Student: What surface does this nanobody cover on its target, a Clostridiaceae anti-sigma factor antagonist?

Target: MIIETYIQEHIKIVKISGEVNFENYREFGEGLMRSIKGSHNILLDLEGLTYLNSMGLSCIVKAYAFVKKDKRDFKLCALKEPIKKLFTITKLDKMIALYETLEDARSAYKK

Starting nanobody: EVQLVESGGGLVQAGGSLRLSCVASGITISNRIMAWYRQPPGNERDWVATIIDEYTFYADSVKGRFTVSRDNAKNTLYLQMNSLEPEDTATYYCWDFDDEIWGQGTLVTVSS

Here is the predicted structure of the unmutated complex.
Amino acid sequence: MIIETYIQEHIKIVKISGEVNFENYREFGEGLMRSIKGSHNILLDLEGLTYLNSMGLSCIVKAYAFVKKDKRDFKLCALKEPIKKLFTITKLDKMIALYETLEDARSAYKK
Amino acid sequence: EVQLVESGGGLVQAGGSLRLSCVASGITISNRIMAWYRQPPGNERDWVATIIDEYTFYADSVKGRFTVSRDNAKNTLYLQMNSLEPEDTATYYCWDFDDEIWGQGTLVTVSS
């Protein structure tokens, strides 16, 4: 699994690619927590994320809680259907803003 | 065999309190994603609350009145319900995300 970050229009975009599973979820959690530090609002781009288990989902929730406690926004985009289902089944989609595309999420931040 | 058993339902007057329990067997709940749902009479099953690790999330209709918690030593999930309203009348279910298992439900009736 790979985490890449870049800043675009004052938003830190965190791009996640590959799989988050039992073998790597700790590395994922640590990398994600490092990537959300600072003062920028956060957009997770999950287009490259092909598998996520409950431990990986918990890592994302921890990151969300940290960013929200820091009074910053935290949004997700480009979830593949199996990944999106994890959020809808747990009702996390009622707490964390999900967008179909990167462009939709960036537009939401501009408002 | 994985099993979830709810208990603690009953008849309570509006403004009252009730604590529901969900005892798990065949799994250890301490590191699982779990939730409470409720089904009002004649309606669909509605989400109430989710617990993930130490983080809890609530439906707007129960926020501030209900608290979900777990006791790892007893392998039990709790729902503390305060300031109950007649609209809270429903069968309450606990749910385990990983195995997608429901309990049998426990009926809560709130009278005015």

Tutor: A helical patch of the target, with hydrophobic L57, V61, I89, L92 and M95 among S54, S58, K62, T90 and the loop residue K91. Numbering is sequential along each chain, not an antibody scheme. Every structure and binding verdict here comes from computation rather than experiment.

Student: Taking the starting nanobody as the baseline, is F97W/D98Y in CDR3 harmful or helpful?

Tutor: Very harmful, by prediction. Binder F97 packs against target S54, L86, I89 and T90, while D98 hydrogen-bonds to that serine. With both enlarged, no reliable pose emerges, so the cause is unclear.

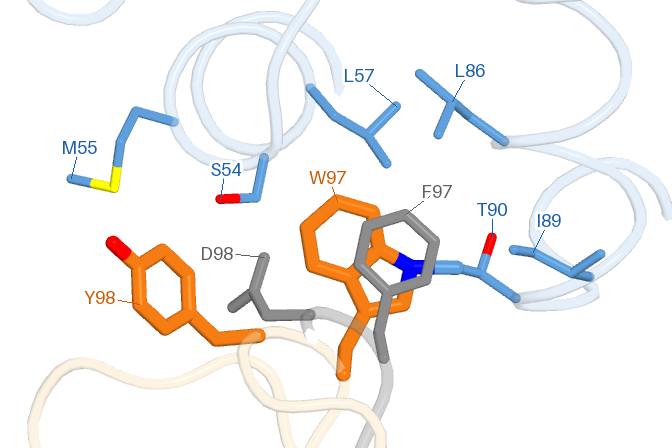
F97W/D98Y near target S54, L86, I89 and T90, with old side chains gray, new ones orange and target residues blue. Throughout, dashed lines are the polar contacts of just the one model drawn; only those that persist from model to model count as bonds in the text.

Student: Does D98Y alone make a better or worse binder?

Tutor: A worse one, in the model. Tyrosine trades the hydrogen bond to target S54 for packing on M55, and the binder's CDR1 residue I33 loses target S54 and T90. The serine probably prefers a compact acceptor.

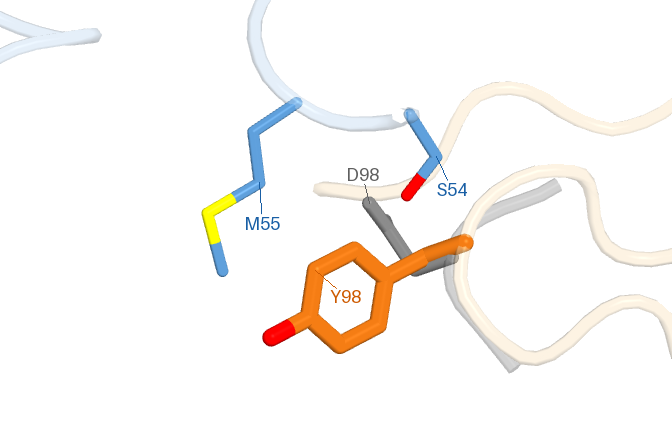
D98Y with target S54 and M55, the old binder overlaid on the new pose.

Student: Would I52V/D98E make binding worse or better?

Tutor: Better, as predicted, so this mutant becomes the baseline. In CDR2, valine keeps isoleucine's contacts with target S58, V61 and L92. Glutamate keeps the bond to target S54, though binder I33 loses that serine. Such similar contacts explain neither the gain nor which substitution supplies it.

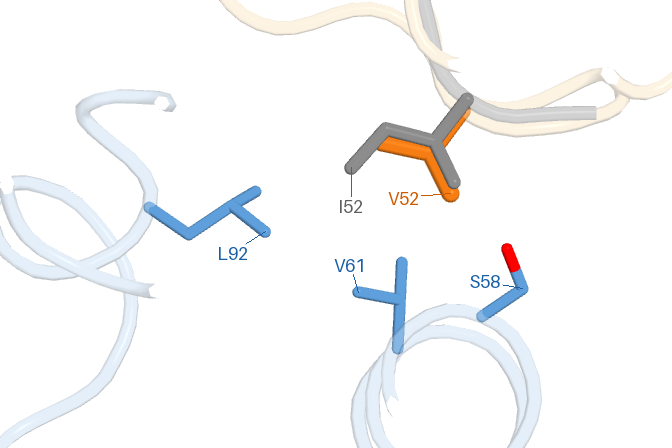
I52V with target S58, V61 and L92.

Student: Does Y55D in CDR2 bring stronger binding?

Tutor: No, predicted binding weakens sharply. Tyrosine lies across target V61, K62 and A65, whereas aspartate touches K69 in a different pose. A short, charged side chain probably suits that largely nonpolar surface poorly.

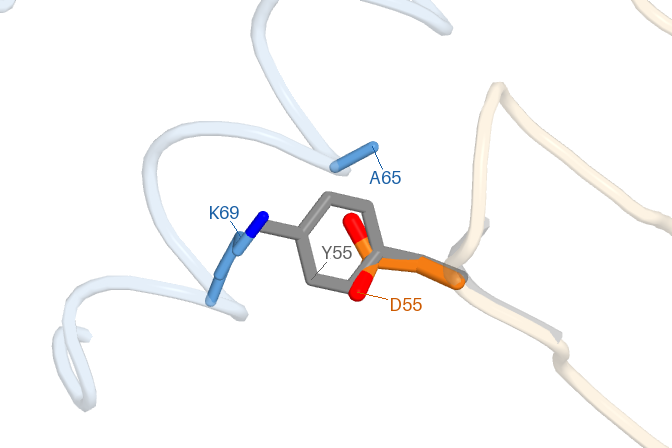
Y55D with target A65 and K69, the old binder overlaid on the new pose.

Student: Would V52L/Y58E be preferred over the baseline?

Tutor: No, the baseline is expected to bind far better. Leucine keeps target S58 and V61 but loses L92. Binder Y58 only grazes target M95, and glutamate finds no lasting partner. Binder D53 gains a hydrogen bond to target S58 and a salt bridge to K62, apparently without compensating.

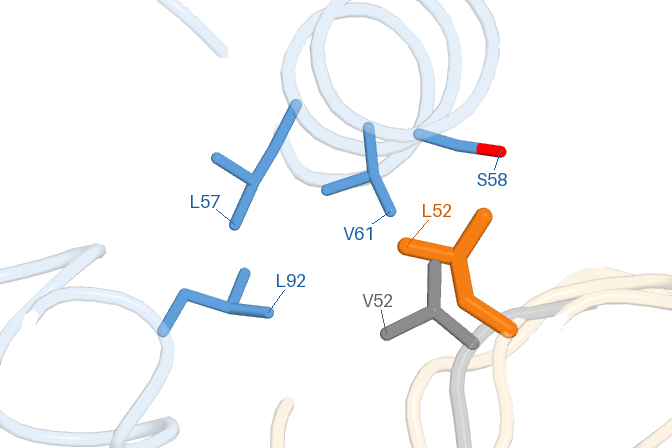
V52L with target L57, S58, V61 and L92.

Student: Is V52T/F57L harmful or helpful?

Tutor: Severely harmful in the prediction, with no trustworthy pose. Binder V52 and F57, both in CDR2, share target V61 and L92. Adding a hydroxyl and removing a ring may spoil that hydrophobic cluster.

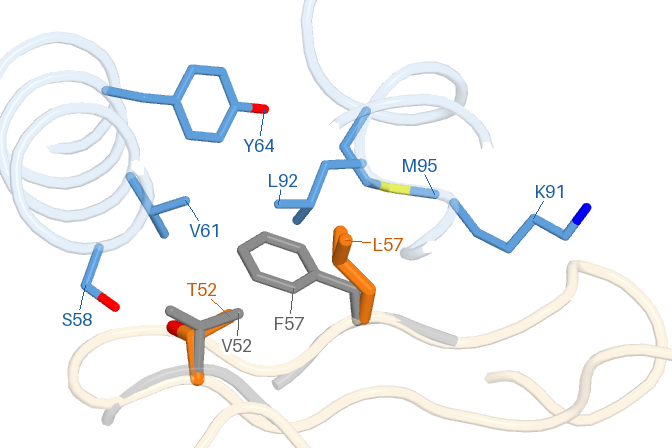
V52T/F57L overlaid on the earlier pose, near target V61, L92 and M95.

Student: Is I33L/T50N a better or worse binder?

Tutor: Predicted to be worse. The pose shifts, with leucine meeting target S58 and V61 instead of L57 and T90. In CDR2, asparagine loses threonine's hydrogen bond to the target T90 backbone. Binder Y37 takes up that backbone, leaving I89, but binder V52 slips off target S58 and V61.

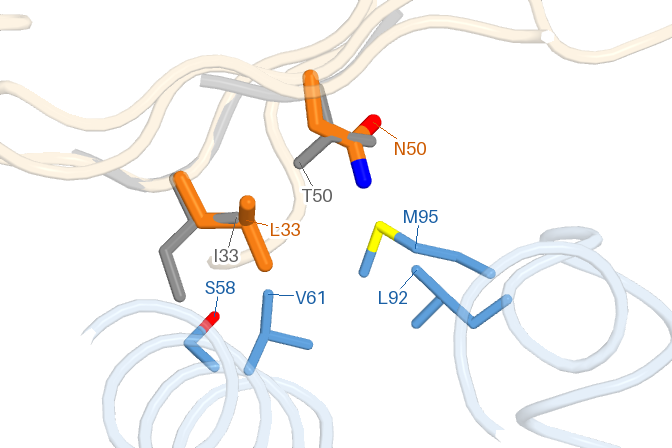
I33L/T50N with target S58, V61, L92 and M95, the old binder overlaid on the new pose.

Student: Would Y55Q/F97N leave binding worse or better?

Tutor: Much worse, as modelled. Glutamine retains target V61 and A65 but drops K62, and asparagine keeps only T90 of phenylalanine's partners. Replacing both rings with amides probably sacrifices hydrophobic burial.

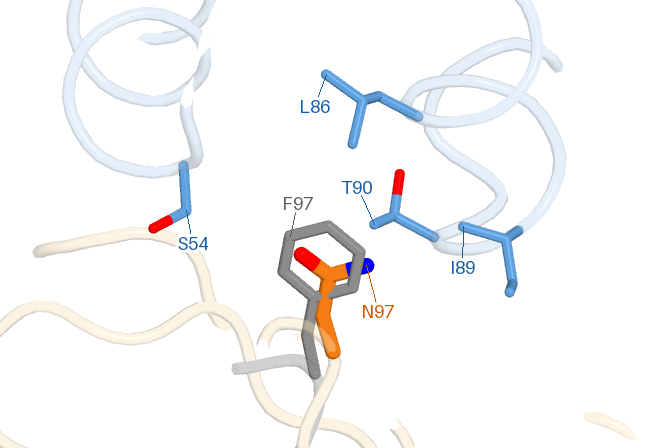
F97N with target S54, L86, I89 and T90.

Student: Does Y55R/E98D strengthen binding?

Tutor: No, computed binding falls steeply. Aspartate, the starting residue, still bonds to target S54. Arginine loses target V61 and puts positive charge beside K62, making it the likelier culprit, though it isn't isolated.

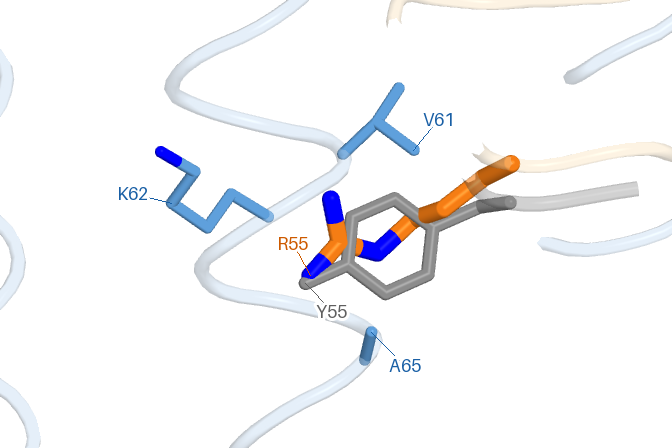
Y55R with target V61, K62 and A65.

Student: Would T50Q be preferred?

Tutor: No, the baseline is predicted to be far better. Threonine hydrogen-bonds to the target T90 backbone, while glutamine yields no dependable pose. The longer side chain may not fit so close to the target.

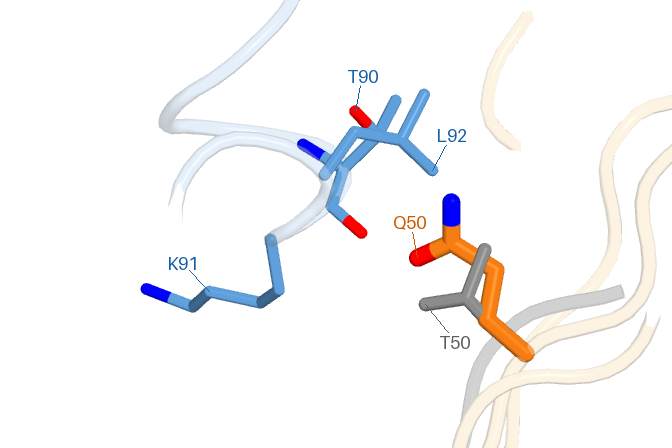
T50Q overlaid on the earlier pose, near target T90, K91 and L92.

Student: Does V52L/Y55S harm or help the complex?

Tutor: It does great predicted harm, and the pose is uncertain. Both original residues pack on target V61. Leucine branches differently from valine and serine offers little nonpolar surface, so either could be responsible.

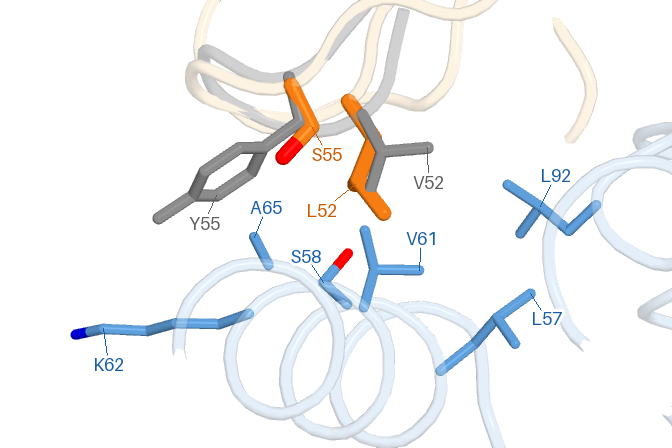
V52L/Y55S overlaid on the earlier pose, near target S58, V61, K62 and L92.

Student: How does Y55Q/W95M compare as a binder?

Tutor: It is expected to be worse. Glutamine leaves target V61 and K62, bonding to the A65 backbone and touching K69. In CDR3, methionine loses tryptophan's packing on target I89. The pose shifts, and binder Y37 and T50 lose their bonds to the target backbone.

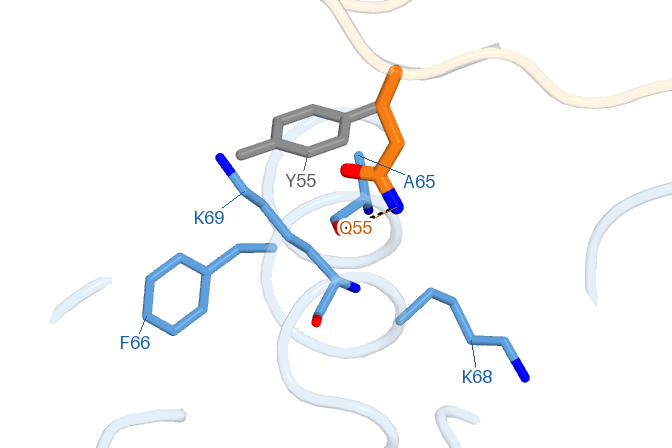
Y55Q with target A65 and K69, the old binder overlaid on the new pose.

Student: Would V52I/F57Y bind worse or better?

Tutor: Better, the model says, making it the baseline. Restored isoleucine packs on target S58 and L92. Tyrosine keeps target L92 and M95, adds K91 and hydrogen-bonds to the T90 backbone. Both lose target V61, and binder Y37 loses its bond to target I89. The new hydroxyl plausibly helps, but the substitutions come together.

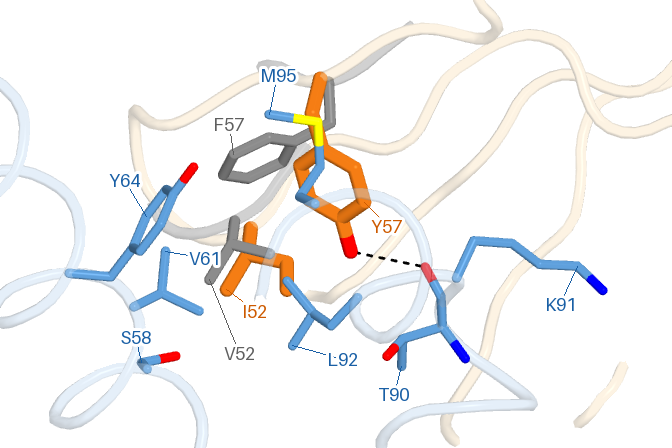
V52I/F57Y with target S58, T90, K91, L92 and M95.

Student: Does Y55H/Y57V give stronger binding?

Tutor: No, much weaker predicted binding. Histidine keeps only target V61. Valine keeps only target M95, losing the T90 backbone bond along with K91 and L92. A salt bridge from binder D53 to target K62 seems insufficient recompense.

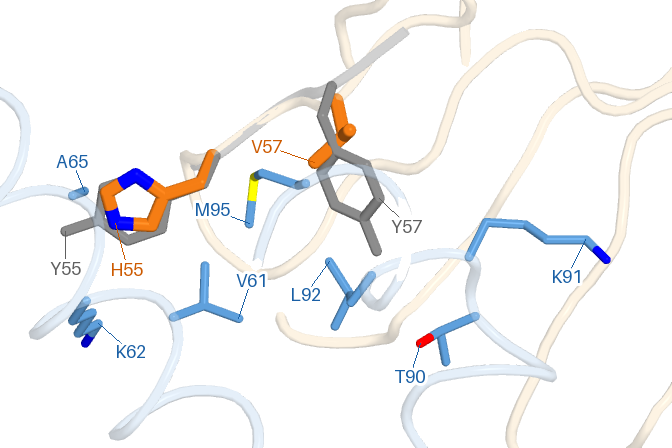
Y55H/Y57V with target V61, T90, K91, L92 and M95.

Student: Would F97N by itself be preferable?

Tutor: No, the baseline wins by a wide computed margin. Phenylalanine rests on target I89 and T90, which asparagine merely brushes, and binder E98 loses its bond to target S54. The ring probably both buries nonpolar surface and positions its neighbor.

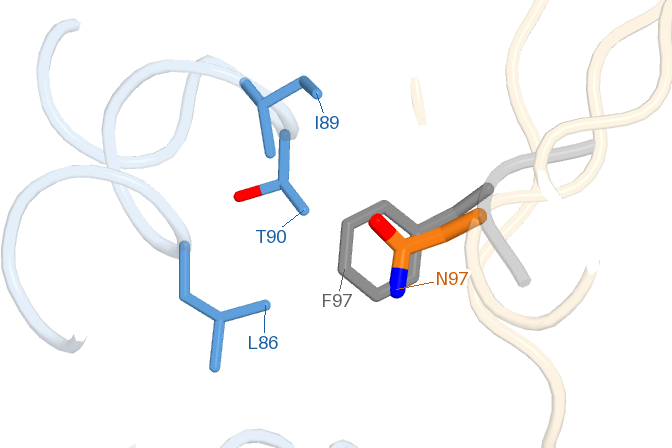
F97N with target L86, I89 and T90.

Student: Is F97T/E98S harmful or helpful?

Tutor: Predicted to be very harmful. Threonine hardly reaches target I89 and T90, and serine gives up the hydrogen bond to S54. Both seem too short, even with binder E100 now touching target I89.

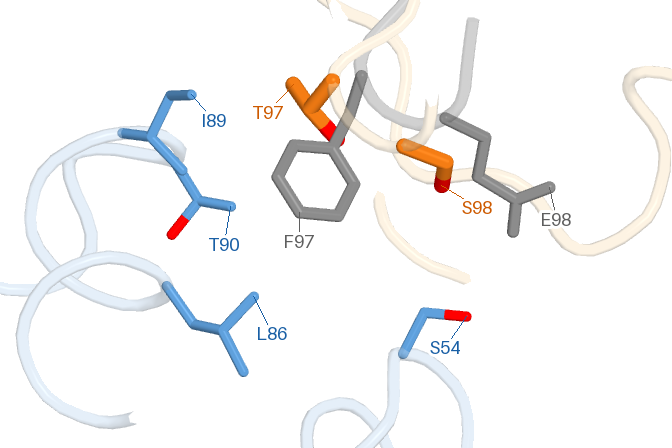
F97T/E98S with target S54, L86, I89 and T90.

Student: Does Y55V make a better or worse binder?

Tutor: A better one, by prediction, and it becomes the baseline. Valine keeps target V61 and exchanges K62 and A65 for M95, while binder D53 forms a salt bridge with target K62. That bridge also appears in much poorer mutants, so compact hydrophobic packing probably matters too. Evidently no ring is required here.

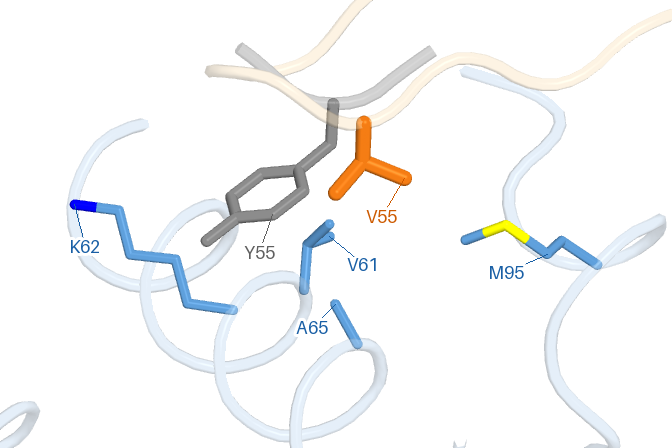
Y55V with target V61, K62, A65 and M95.

Student: Where does that leave the design?

Tutor: This mutant is the overall best, carrying Y55V/F57Y/D98E relative to the start. It is predicted to bind far better, with a confidently modelled interface.

Final nanobody: EVQLVESGGGLVQAGGSLRLSCVASGITISNRIMAWYRQPPGNERDWVATIIDEVTYYADSVKGRFTVSRDNAKNTLYLQMNSLEPEDTATYYCWDFEDEIWGQGTLVTVSS

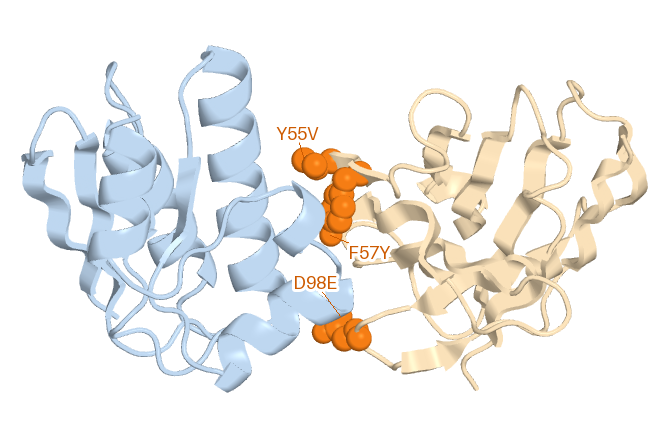
The final complex, target pale blue and binder pale orange, with side chains that differ from the start as orange spheres.

Student: What does this target want from a binder?

Tutor: The predictions favor hydrophobic cover for target V61, L92 and M95, supplied by isoleucine or valine at binder position 52, valine at 55 and an aromatic at 57. Tyrosine there joins binder T50 in hydrogen-bonding to the target T90 backbone. Binder W95 and F97 cover target I89, I33 meets target T90, and framework W47 rests against target K91 and K94. Acidic binder residues at 98 and 53 serve target S54 and K62, respectively.

The clearest things to avoid in the binder, each isolated, are glutamine at 50, aspartate at 55, asparagine at 97 and tyrosine at 98. Leucine at 52 and other polar residues at 55 also look unfavorable, but appear only alongside other substitutions.